Biochemist: The target is toluene monooxygenase from Pseudomonadota: MDNFPLACCVQGDYGYKIIMVSETDTIAEVVKKALAGVVGYLVAPFPENTIFHARIHGSDDLLPNDVTVKDANLLKMEAIDISMGA

The starting antibody Fv is: VH: QVQLVQSGAEVKKPGASVKVSCKASGYTFTDSIINWVRQATGQGLEWMGWMIIDLGDTGYAQKFQGRVTMTRNTSISTAYMELSSLRSEDTAVYYCARVKLENGIIDLMKFDVWGQGTTVTVSS VL: QSVLTQPPSVSAAPGQKVTISCSGSSSNIGVDNVYWYQQLPGTAPKLLIYSNSNRPSGIPDRFSGSKSGTSATLGITGLQTGDEADYYCGTLLFKDGFIAVFGGGTKLTVL

Computed backbone of the complex, before any changes:
Amino acid sequence: MDNFPLACCVQGDYGYKIIMVSETDTIAEVVKKALAGVVGYLVAPFPENTIFHARIHGSDDLLPNDVTVKDANLLKMEAIDISMGA
Amino acid sequence: QVQLVQSGAEVKKPGASVKVSCKASGYTFTDSIINWVRQATGQGLEWMGWMIIDLGDTGYAQKFQGRVTMTRNTSISTAYMELSSLRSEDTAVYYCARVKLENGIIDLMKFDVWGQGTTVTVSS
Amino acid sequence: QSVLTQPPSVSAAPGQKVTISCSGSSSNIGVDNVYWYQQLPGTAPKLLIYSNSNRPSGIPDRFSGSKSGTSATLGITGLQTGDEADYYCGTLLFKDGFIAVFGGGTKLTVL
Repeated sequence: MDNFPLACCVQGDYGYKIIMVSETDTIAEVVKKALAGVVGYLVAPFPENTIFHARIHGSDDLLPNDVTVKDANLLKMEAIDISMGA
Repeated sequence: QVQLVQSGAEVKKPGASVKVSCKASGYTFTDSIINWVRQATGQGLEWMGWMIIDLGDTGYAQKFQGRVTMTRNTSISTAYMELSSLRSEDTAVYYCARVKLENGIIDLMKFDVWGQGTTVTVSS
Repeated sequence: QSVLTQPPSVSAAPGQKVTISCSGSSSNIGVDNVYWYQQLPGTAPKLLIYSNSNRPSGIPDRFSGSKSGTSATLGITGLQTGDEADYYCGTLLFKDGFIAVFGGGTKLTVL
């Protein structure tokens, strides 16, 4: 059940929005949920082959896509920056 | 109509506690975050904390950590803020304010509905 | 001292234009949205502007918001005596989670 709130900012959005995820979601699944919540409403669609990265706001390190919210030790309401990658 | 209705004015002595209620109507209470904001006479707004109503999770401003407790009763659509160990500088109007879920998104400071305020006077 | 700095007061005559500034930093206004709240005398605050420049339903278009760099501006045109109020900016500060912050407020007098 999606009951873990994260404050996500998708590249191109005006700021942070709360996106509900599960502790068992991988970072890749978090990114997918965040995009689904804003793309076509608050931001324009991205090209088909776009790769995204996520990081804790203020951190230099990317969150690995295959770790879960729980295993990444994310806090509820943590600020997550989502941006286009290479 | 969407509204937040708060409990009445309180007069307390230093060292006591106060519990302010905030009853929601006209919307699905669990689809919101309730924030508490206070304002001393002639002063600005001071954020105290938030509660995600569906989950019961809270975040408190560091200044109030250890003295504030926010709770809710979803069966009667009511949020509560309790402040303990009251001092004269806690004399203020206390407001609850709502952030609602819109299209699966919660805009963190879009406080679109405010309660009418509850005056708490702490005097010796 | 407030994290967000606003002038303590501004004034103008009816029909004129006024602006109210809100100065922050790269760690708050520079990376997040700005909100404005109007507080008429003796009343609760009311949302005036959200996400830098958007007006809620019922807010007339003579109220406008903008953001540039680490500062935000509330603009009010066609001033009316009923606009006499305190105006607060607000934004997010991310430190160990979500923290809301308000500016110190600006008293608008319509003379």

Every structure and outcome here is a model's prediction, untested by experiment.

With each chain numbered sequentially, H: and L: marking the binder's chains and target residues left unprefixed, what does L:G97E do?

Structural biologist: It ranks about level with the start, which remains the incumbent. L:Gly97 in CDR-L3 only grazes Met77, and glutamate finds no steady partner for its charge. Nearby contacts rearrange without net benefit.

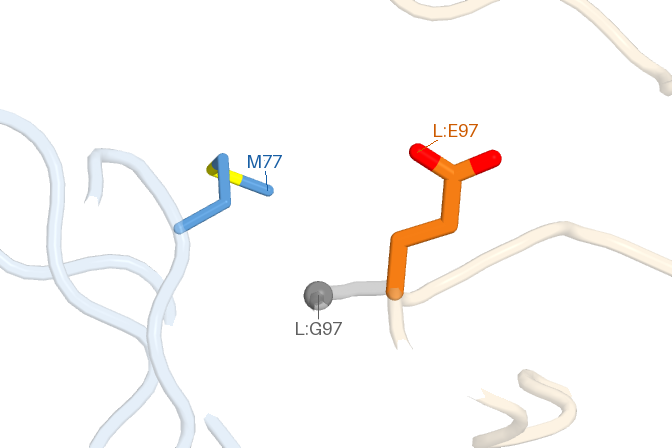
L:G97E beside Met77, with the old residue in gray, the new side chain in orange and the target in blue. Each close-up shows one of several predicted models, with close polar atoms joined by dashes; the text goes by what most predictions agree on, which may be fewer bonds.

Biochemist: What about L:D32Y in CDR-L1?

Structural biologist: The predicted effect is neutral. Aspartate hardly reaches Tyr16, whereas tyrosine rests against it and hydrogen-bonds to His57. However, other light-chain contacts with Tyr14, Tyr16 and His57 disappear, which may cancel the gain.

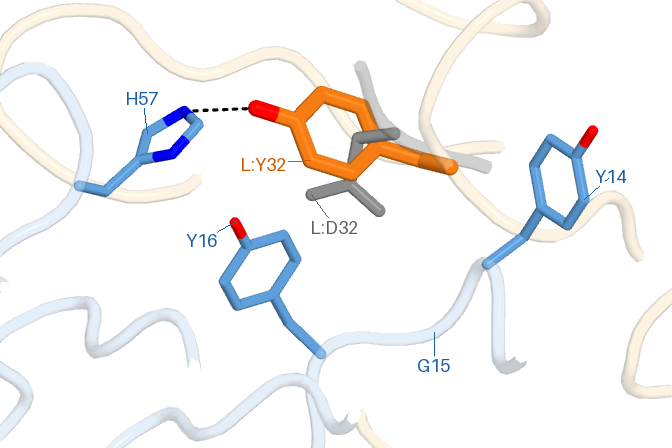
L:D32Y with Tyr14, Gly15, Tyr16 and His57.

Biochemist: And H:I105L in CDR-H3?

Structural biologist: It scores about the same as the incumbent. Isoleucine touches Lys17, Gly37, Val38 and Leu42, while leucine keeps only Lys17. The wider contact appears dispensable in this background.

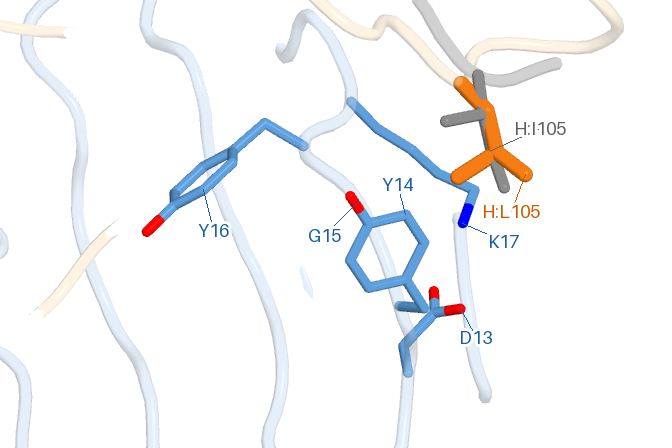
H:I105L near Tyr14, Tyr16 and Lys17, with the old binder overlaid on the new pose.

Biochemist: How does H:L55H + L:D32S fare?

Structural biologist: The pair is predicted to impair binding and is dropped. In CDR-H2, H:Leu55 lies against Asn3, Pro5 and Met20, and the more polar histidine loses Pro5. L:Ser32 merely brushes Tyr14 and Tyr16. Neither replacement can be blamed separately.

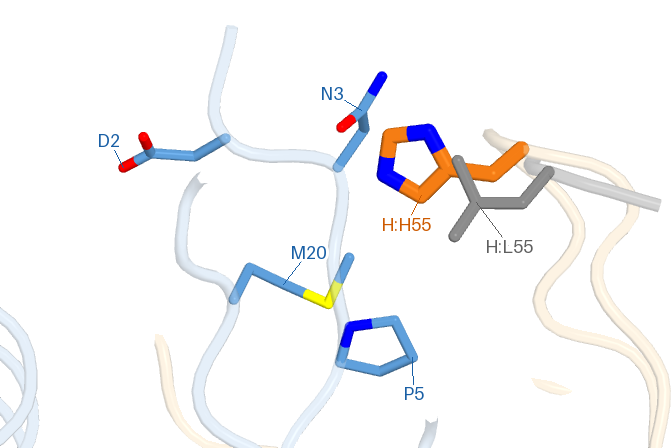
H:L55H with Asn3, Pro5 and Met20.

Biochemist: What happens with H:I52F + H:I105M?

Structural biologist: The ranking hardly moves. Phenylalanine in CDR-H2 keeps the contacts of H:Ile52 with Pro5 and Met77 and adds Met20, while H:Met105 trades Leu42 for Ile19. The pose shifts, and CDR-L1 loses contacts with His57 and Tyr14. These hydrophobic alternatives seem to fit without offering an advantage.

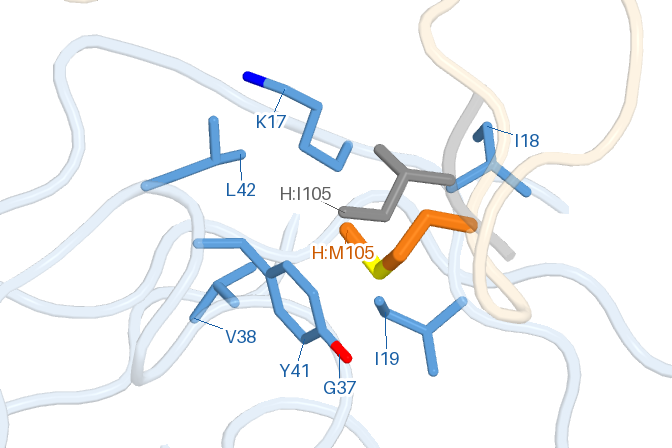
H:I105M among Lys17, Ile19, Gly37, Val38 and Leu42.

Biochemist: And L:V31S?

Structural biologist: By the model, it is about as likely to bind as the incumbent. Valine leans on His57, while the smaller serine only skims Tyr14, Gly15 and Tyr16. The hydrogen bond from L:Asn33 to Tyr14 also goes, so neither interaction looks essential.

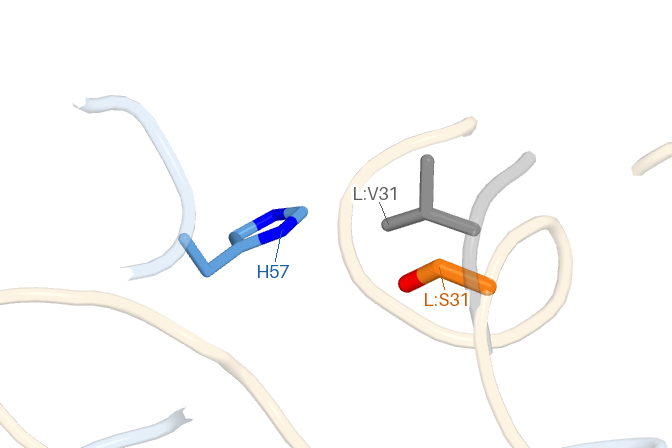
L:V31S beside His57.

Biochemist: What does L:N33D change?

Structural biologist: Its rank is essentially unchanged. Asparagine's hydrogen bond to the Tyr14 backbone gives way to a salt bridge between aspartate and Lys17, plausibly an even exchange of polar interactions.

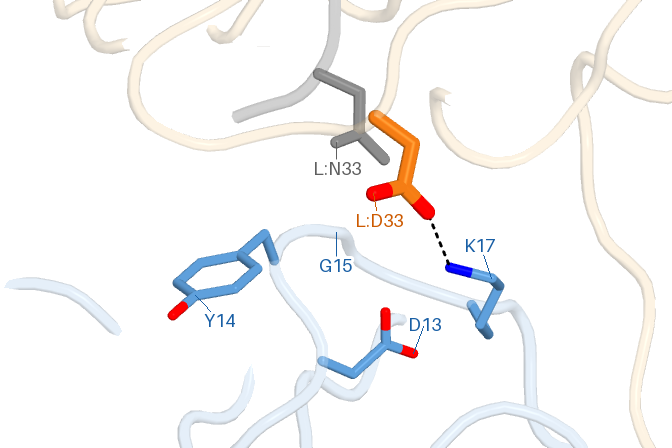
L:N33D with Asp13, Tyr14, Gly15 and Lys17.

Biochemist: How about H:I53V?

Structural biologist: It scores on a par with the incumbent. Neither side chain makes steady contact with the target from this CDR-H2 position, which probably explains why removing a carbon matters little.

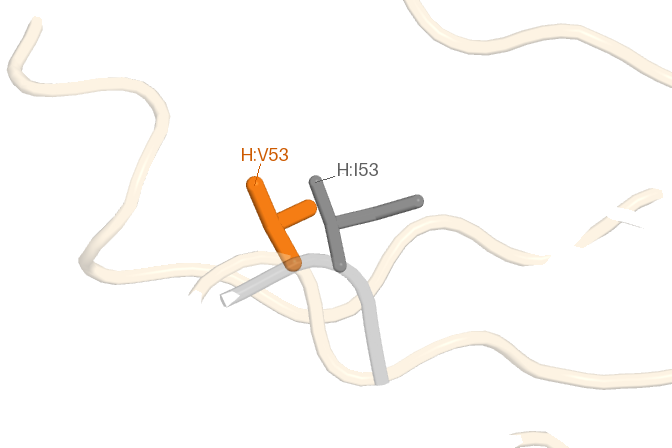
H:I53V, with no target residue close enough to be drawn.

Biochemist: And H:I52M + L:D32Y?

Structural biologist: This variant ranks lower, so the start is still the incumbent. The model cannot place it reliably, leaving no new contacts to interpret. Since L:D32Y alone is neutral, suspicion falls on the flexible methionine, where isoleucine meets Pro5 and Met77, or on the combination.

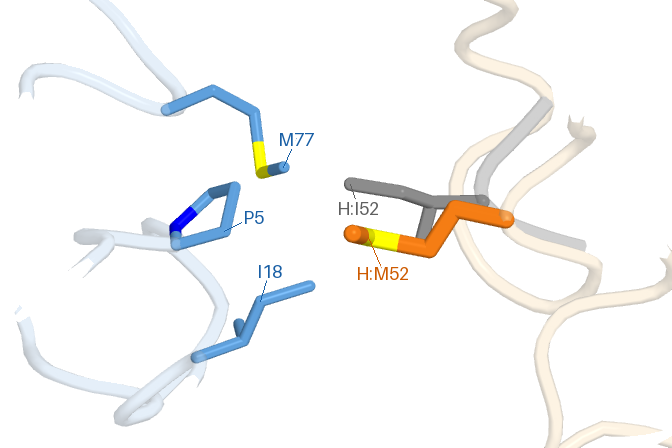
H:I52M with Pro5, Ile18 and Met77.

Biochemist: What does H:I106G do in CDR-H3?

Structural biologist: It is predicted to improve binding greatly and becomes the incumbent. Glycine gives up isoleucine's side-chain contact with Ile18 but keeps the backbone hydrogen bond to it. H:Gly104 gains a backbone hydrogen bond with Met20, H:Ile105 moves from Lys17 to Ile19, and H:Ile52 reaches Ile18. Removing the branched side chain may let the loop settle along this target strand.

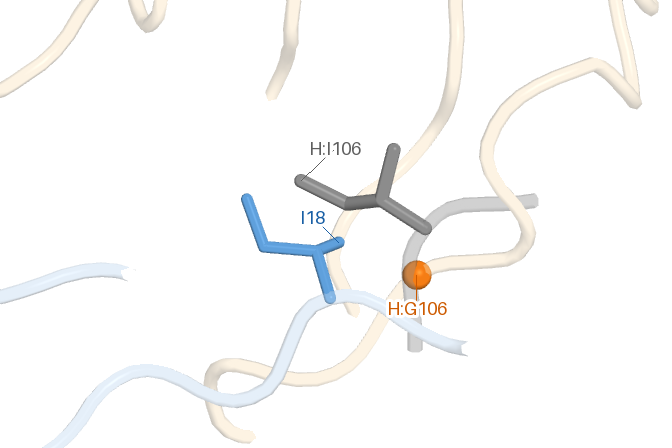
H:I106G beside Ile18.

Biochemist: And H:I105M on that background?

Structural biologist: The predicted effect is negligible, so isoleucine stays. Methionine retains Ile19 and Gly37 and extends to Ala34, but the extra reach brings no evident reward.

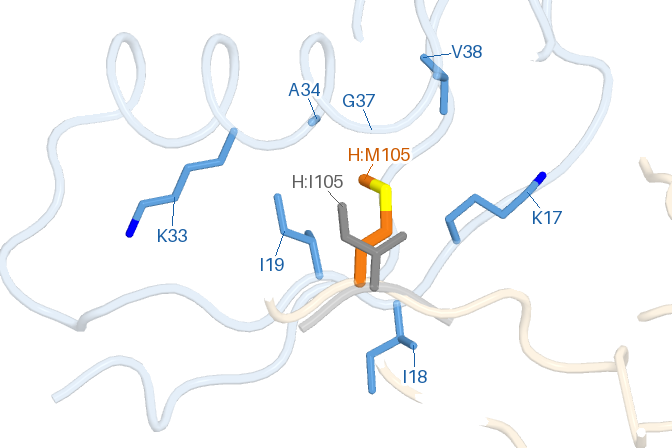
H:I105M near Ile19, Ala34 and Gly37.

Biochemist: What about H:G106Y?

Structural biologist: It scores above the glycine variant and is carried forward. Tyrosine preserves the backbone bond to Ile18 and lays its ring against Ile18 and Met20. The H:Gly104 bond is lost, but H:Asn103 now meets Tyr41 and H:Ile105 regains Lys17. Covering the strand's hydrophobic side chains probably outweighs the loss.

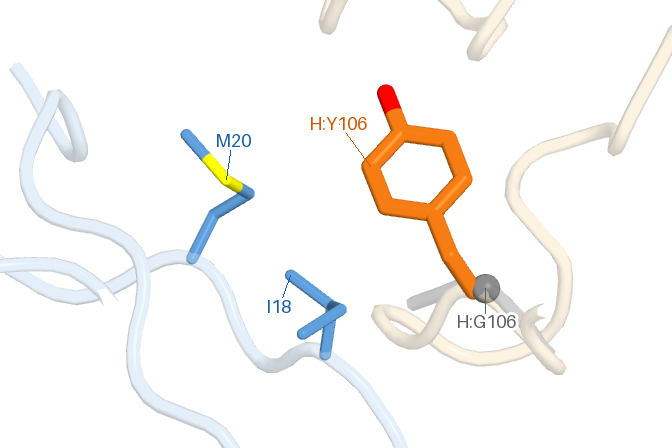
H:G106Y with Ile18 and Met20.

Biochemist: How does H:Y106V compare?

Structural biologist: It ranks far lower, and tyrosine stays. The pose shifts: valine's backbone pairs with Tyr16 instead of Ile18, its side chain touches Tyr16, Ile18 and Met77, and H:Asn103 leaves Tyr41. Valine and isoleucine both branch at the beta carbon, next to the backbone. Since glycine and tyrosine both outrank isoleucine, that shape seems a likelier problem than size.

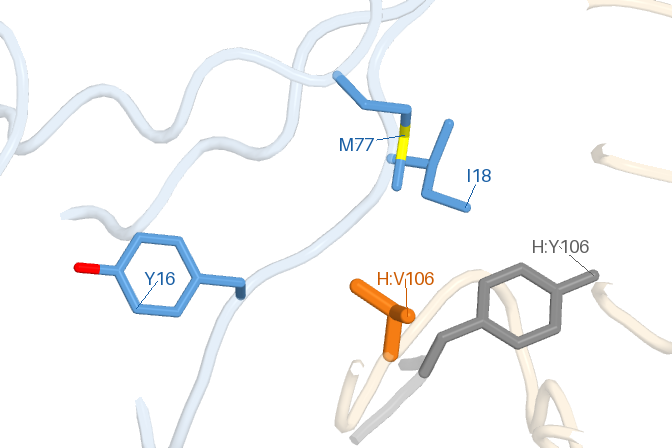
H:Y106V with Tyr16, Ile18 and Met77, the old binder overlaid on the new pose.

Biochemist: And L:P56A + L:F98V?

Structural biologist: The pair scores level with the incumbent and is not kept. Position L:56 in CDR-L2 has no steady target contact either way. L:Phe98 touches Ala7, Tyr16 and Ala79, whereas valine meets Met77. New contacts elsewhere, including a hydrogen bond from H:Asn103 to the Gly37 backbone, may compensate for the missing ring.

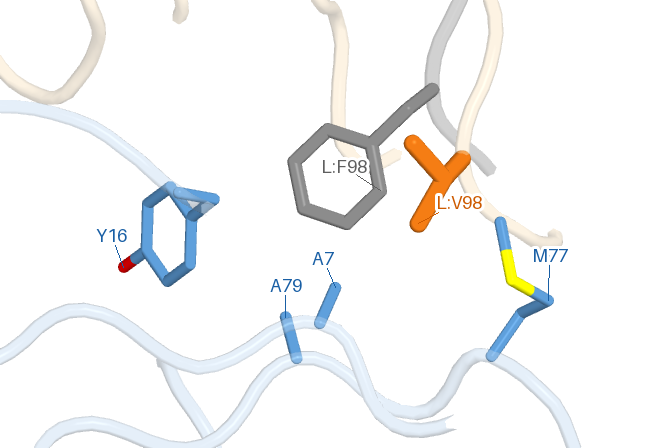
L:F98V with Ala7, Tyr16, Met77 and Ala79.

Biochemist: What does L:F94L do in CDR-L3?

Structural biologist: The predicted effect is positive, making this the incumbent. Phenylalanine contacts Ala79, while leucine nestles against Tyr16 and His57. A smaller, nonplanar hydrophobic side chain may fit better beside those rings.

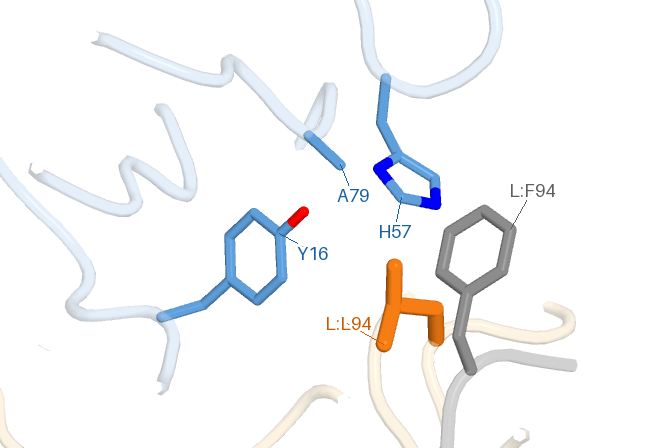
L:F94L with Tyr16, His57 and Ala79.

Biochemist: And H:L55T + H:F111M?

Structural biologist: This variant is more likely to bind, by the model, and both replacements are kept. Threonine retains Asn3 but releases Pro5 and Met20, while position H:111 in CDR-H3 has no steady target contact before or after. H:Ile52 picks up Met20, H:Asp57 settles against Lys76, and L:Asp32 forms a backbone hydrogen bond with Tyr14 in place of its bond to Tyr16. L:Lys67 loses its bond to Tyr14. The benefit may be indirect, and neither replacement can claim it alone.

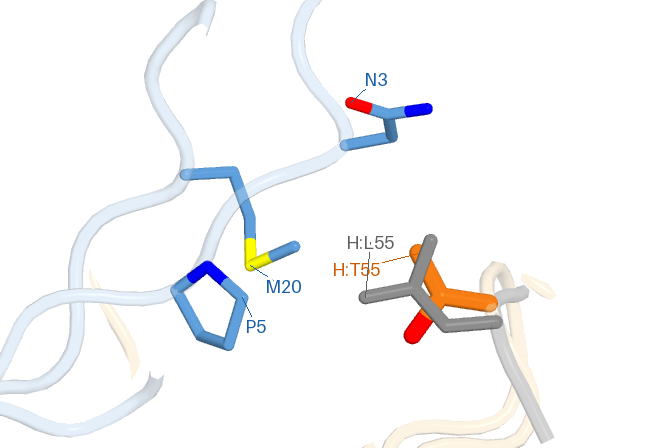
H:L55T with Asn3, Pro5 and Met20.

Biochemist: Which design ranks highest overall?

Structural biologist: The one carrying H:L55T + H:I106Y + H:F111M + L:F94L, which scores far above the start and has a confidently predicted interface: VH: QVQLVQSGAEVKKPGASVKVSCKASGYTFTDSIINWVRQATGQGLEWMGWMIIDTGDTGYAQKFQGRVTMTRNTSISTAYMELSSLRSEDTAVYYCARVKLENGIYDLMKMDVWGQGTTVTVSS VL: QSVLTQPPSVSAAPGQKVTISCSGSSSNIGVDNVYWYQQLPGTAPKLLIYSNSNRPSGIPDRFSGSKSGTSATLGITGLQTGDEADYYCGTLLLKDGFIAVFGGGTKLTVL

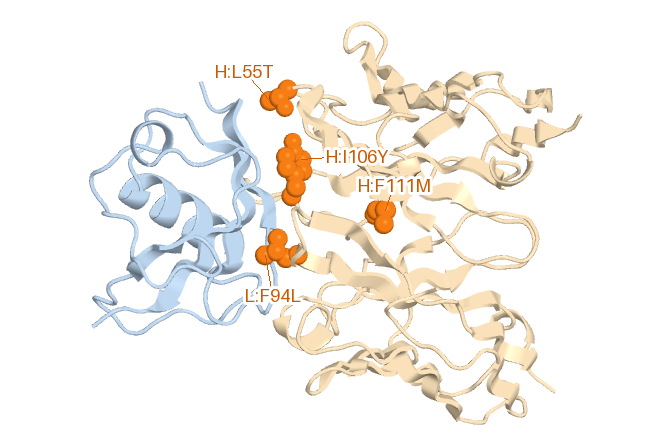
The whole final complex, with the target in pale blue, the binder in pale orange and side chains that differ from the start as orange spheres.

Biochemist: So what does this target want from a binder?

Structural biologist: The predictions favor a CDR-H3 that lies along the strand from Lys17 to Met20, with a backbone hydrogen bond between position H:106 and Ile18. Tyrosine is the best residue tried there, covering Ile18 and Met20. Its neighbor H:105 is less selective, accepting isoleucine, leucine or methionine.

Around that center, the favored design sets hydrophobic side chains against hydrophobic surface: H:Trp50 on Met77, H:Ile52 on Pro5 and Met20, and H:Leu108 on Ile18. Leucine is preferred to phenylalanine at L:94, beside Tyr16 and His57. Polar contacts include a salt bridge from H:Asp57 to Lys76 and CDR-L1 hydrogen bonds to the backbone of Asp13 and Tyr14, although single replacements in that loop make little difference. H:Thr55 and H:Met111 are supported only as a pair.

The predictions argue against H:L55H + L:D32S, against H:I52M + L:D32Y and, most strongly, against beta-branched isoleucine or valine at H:106.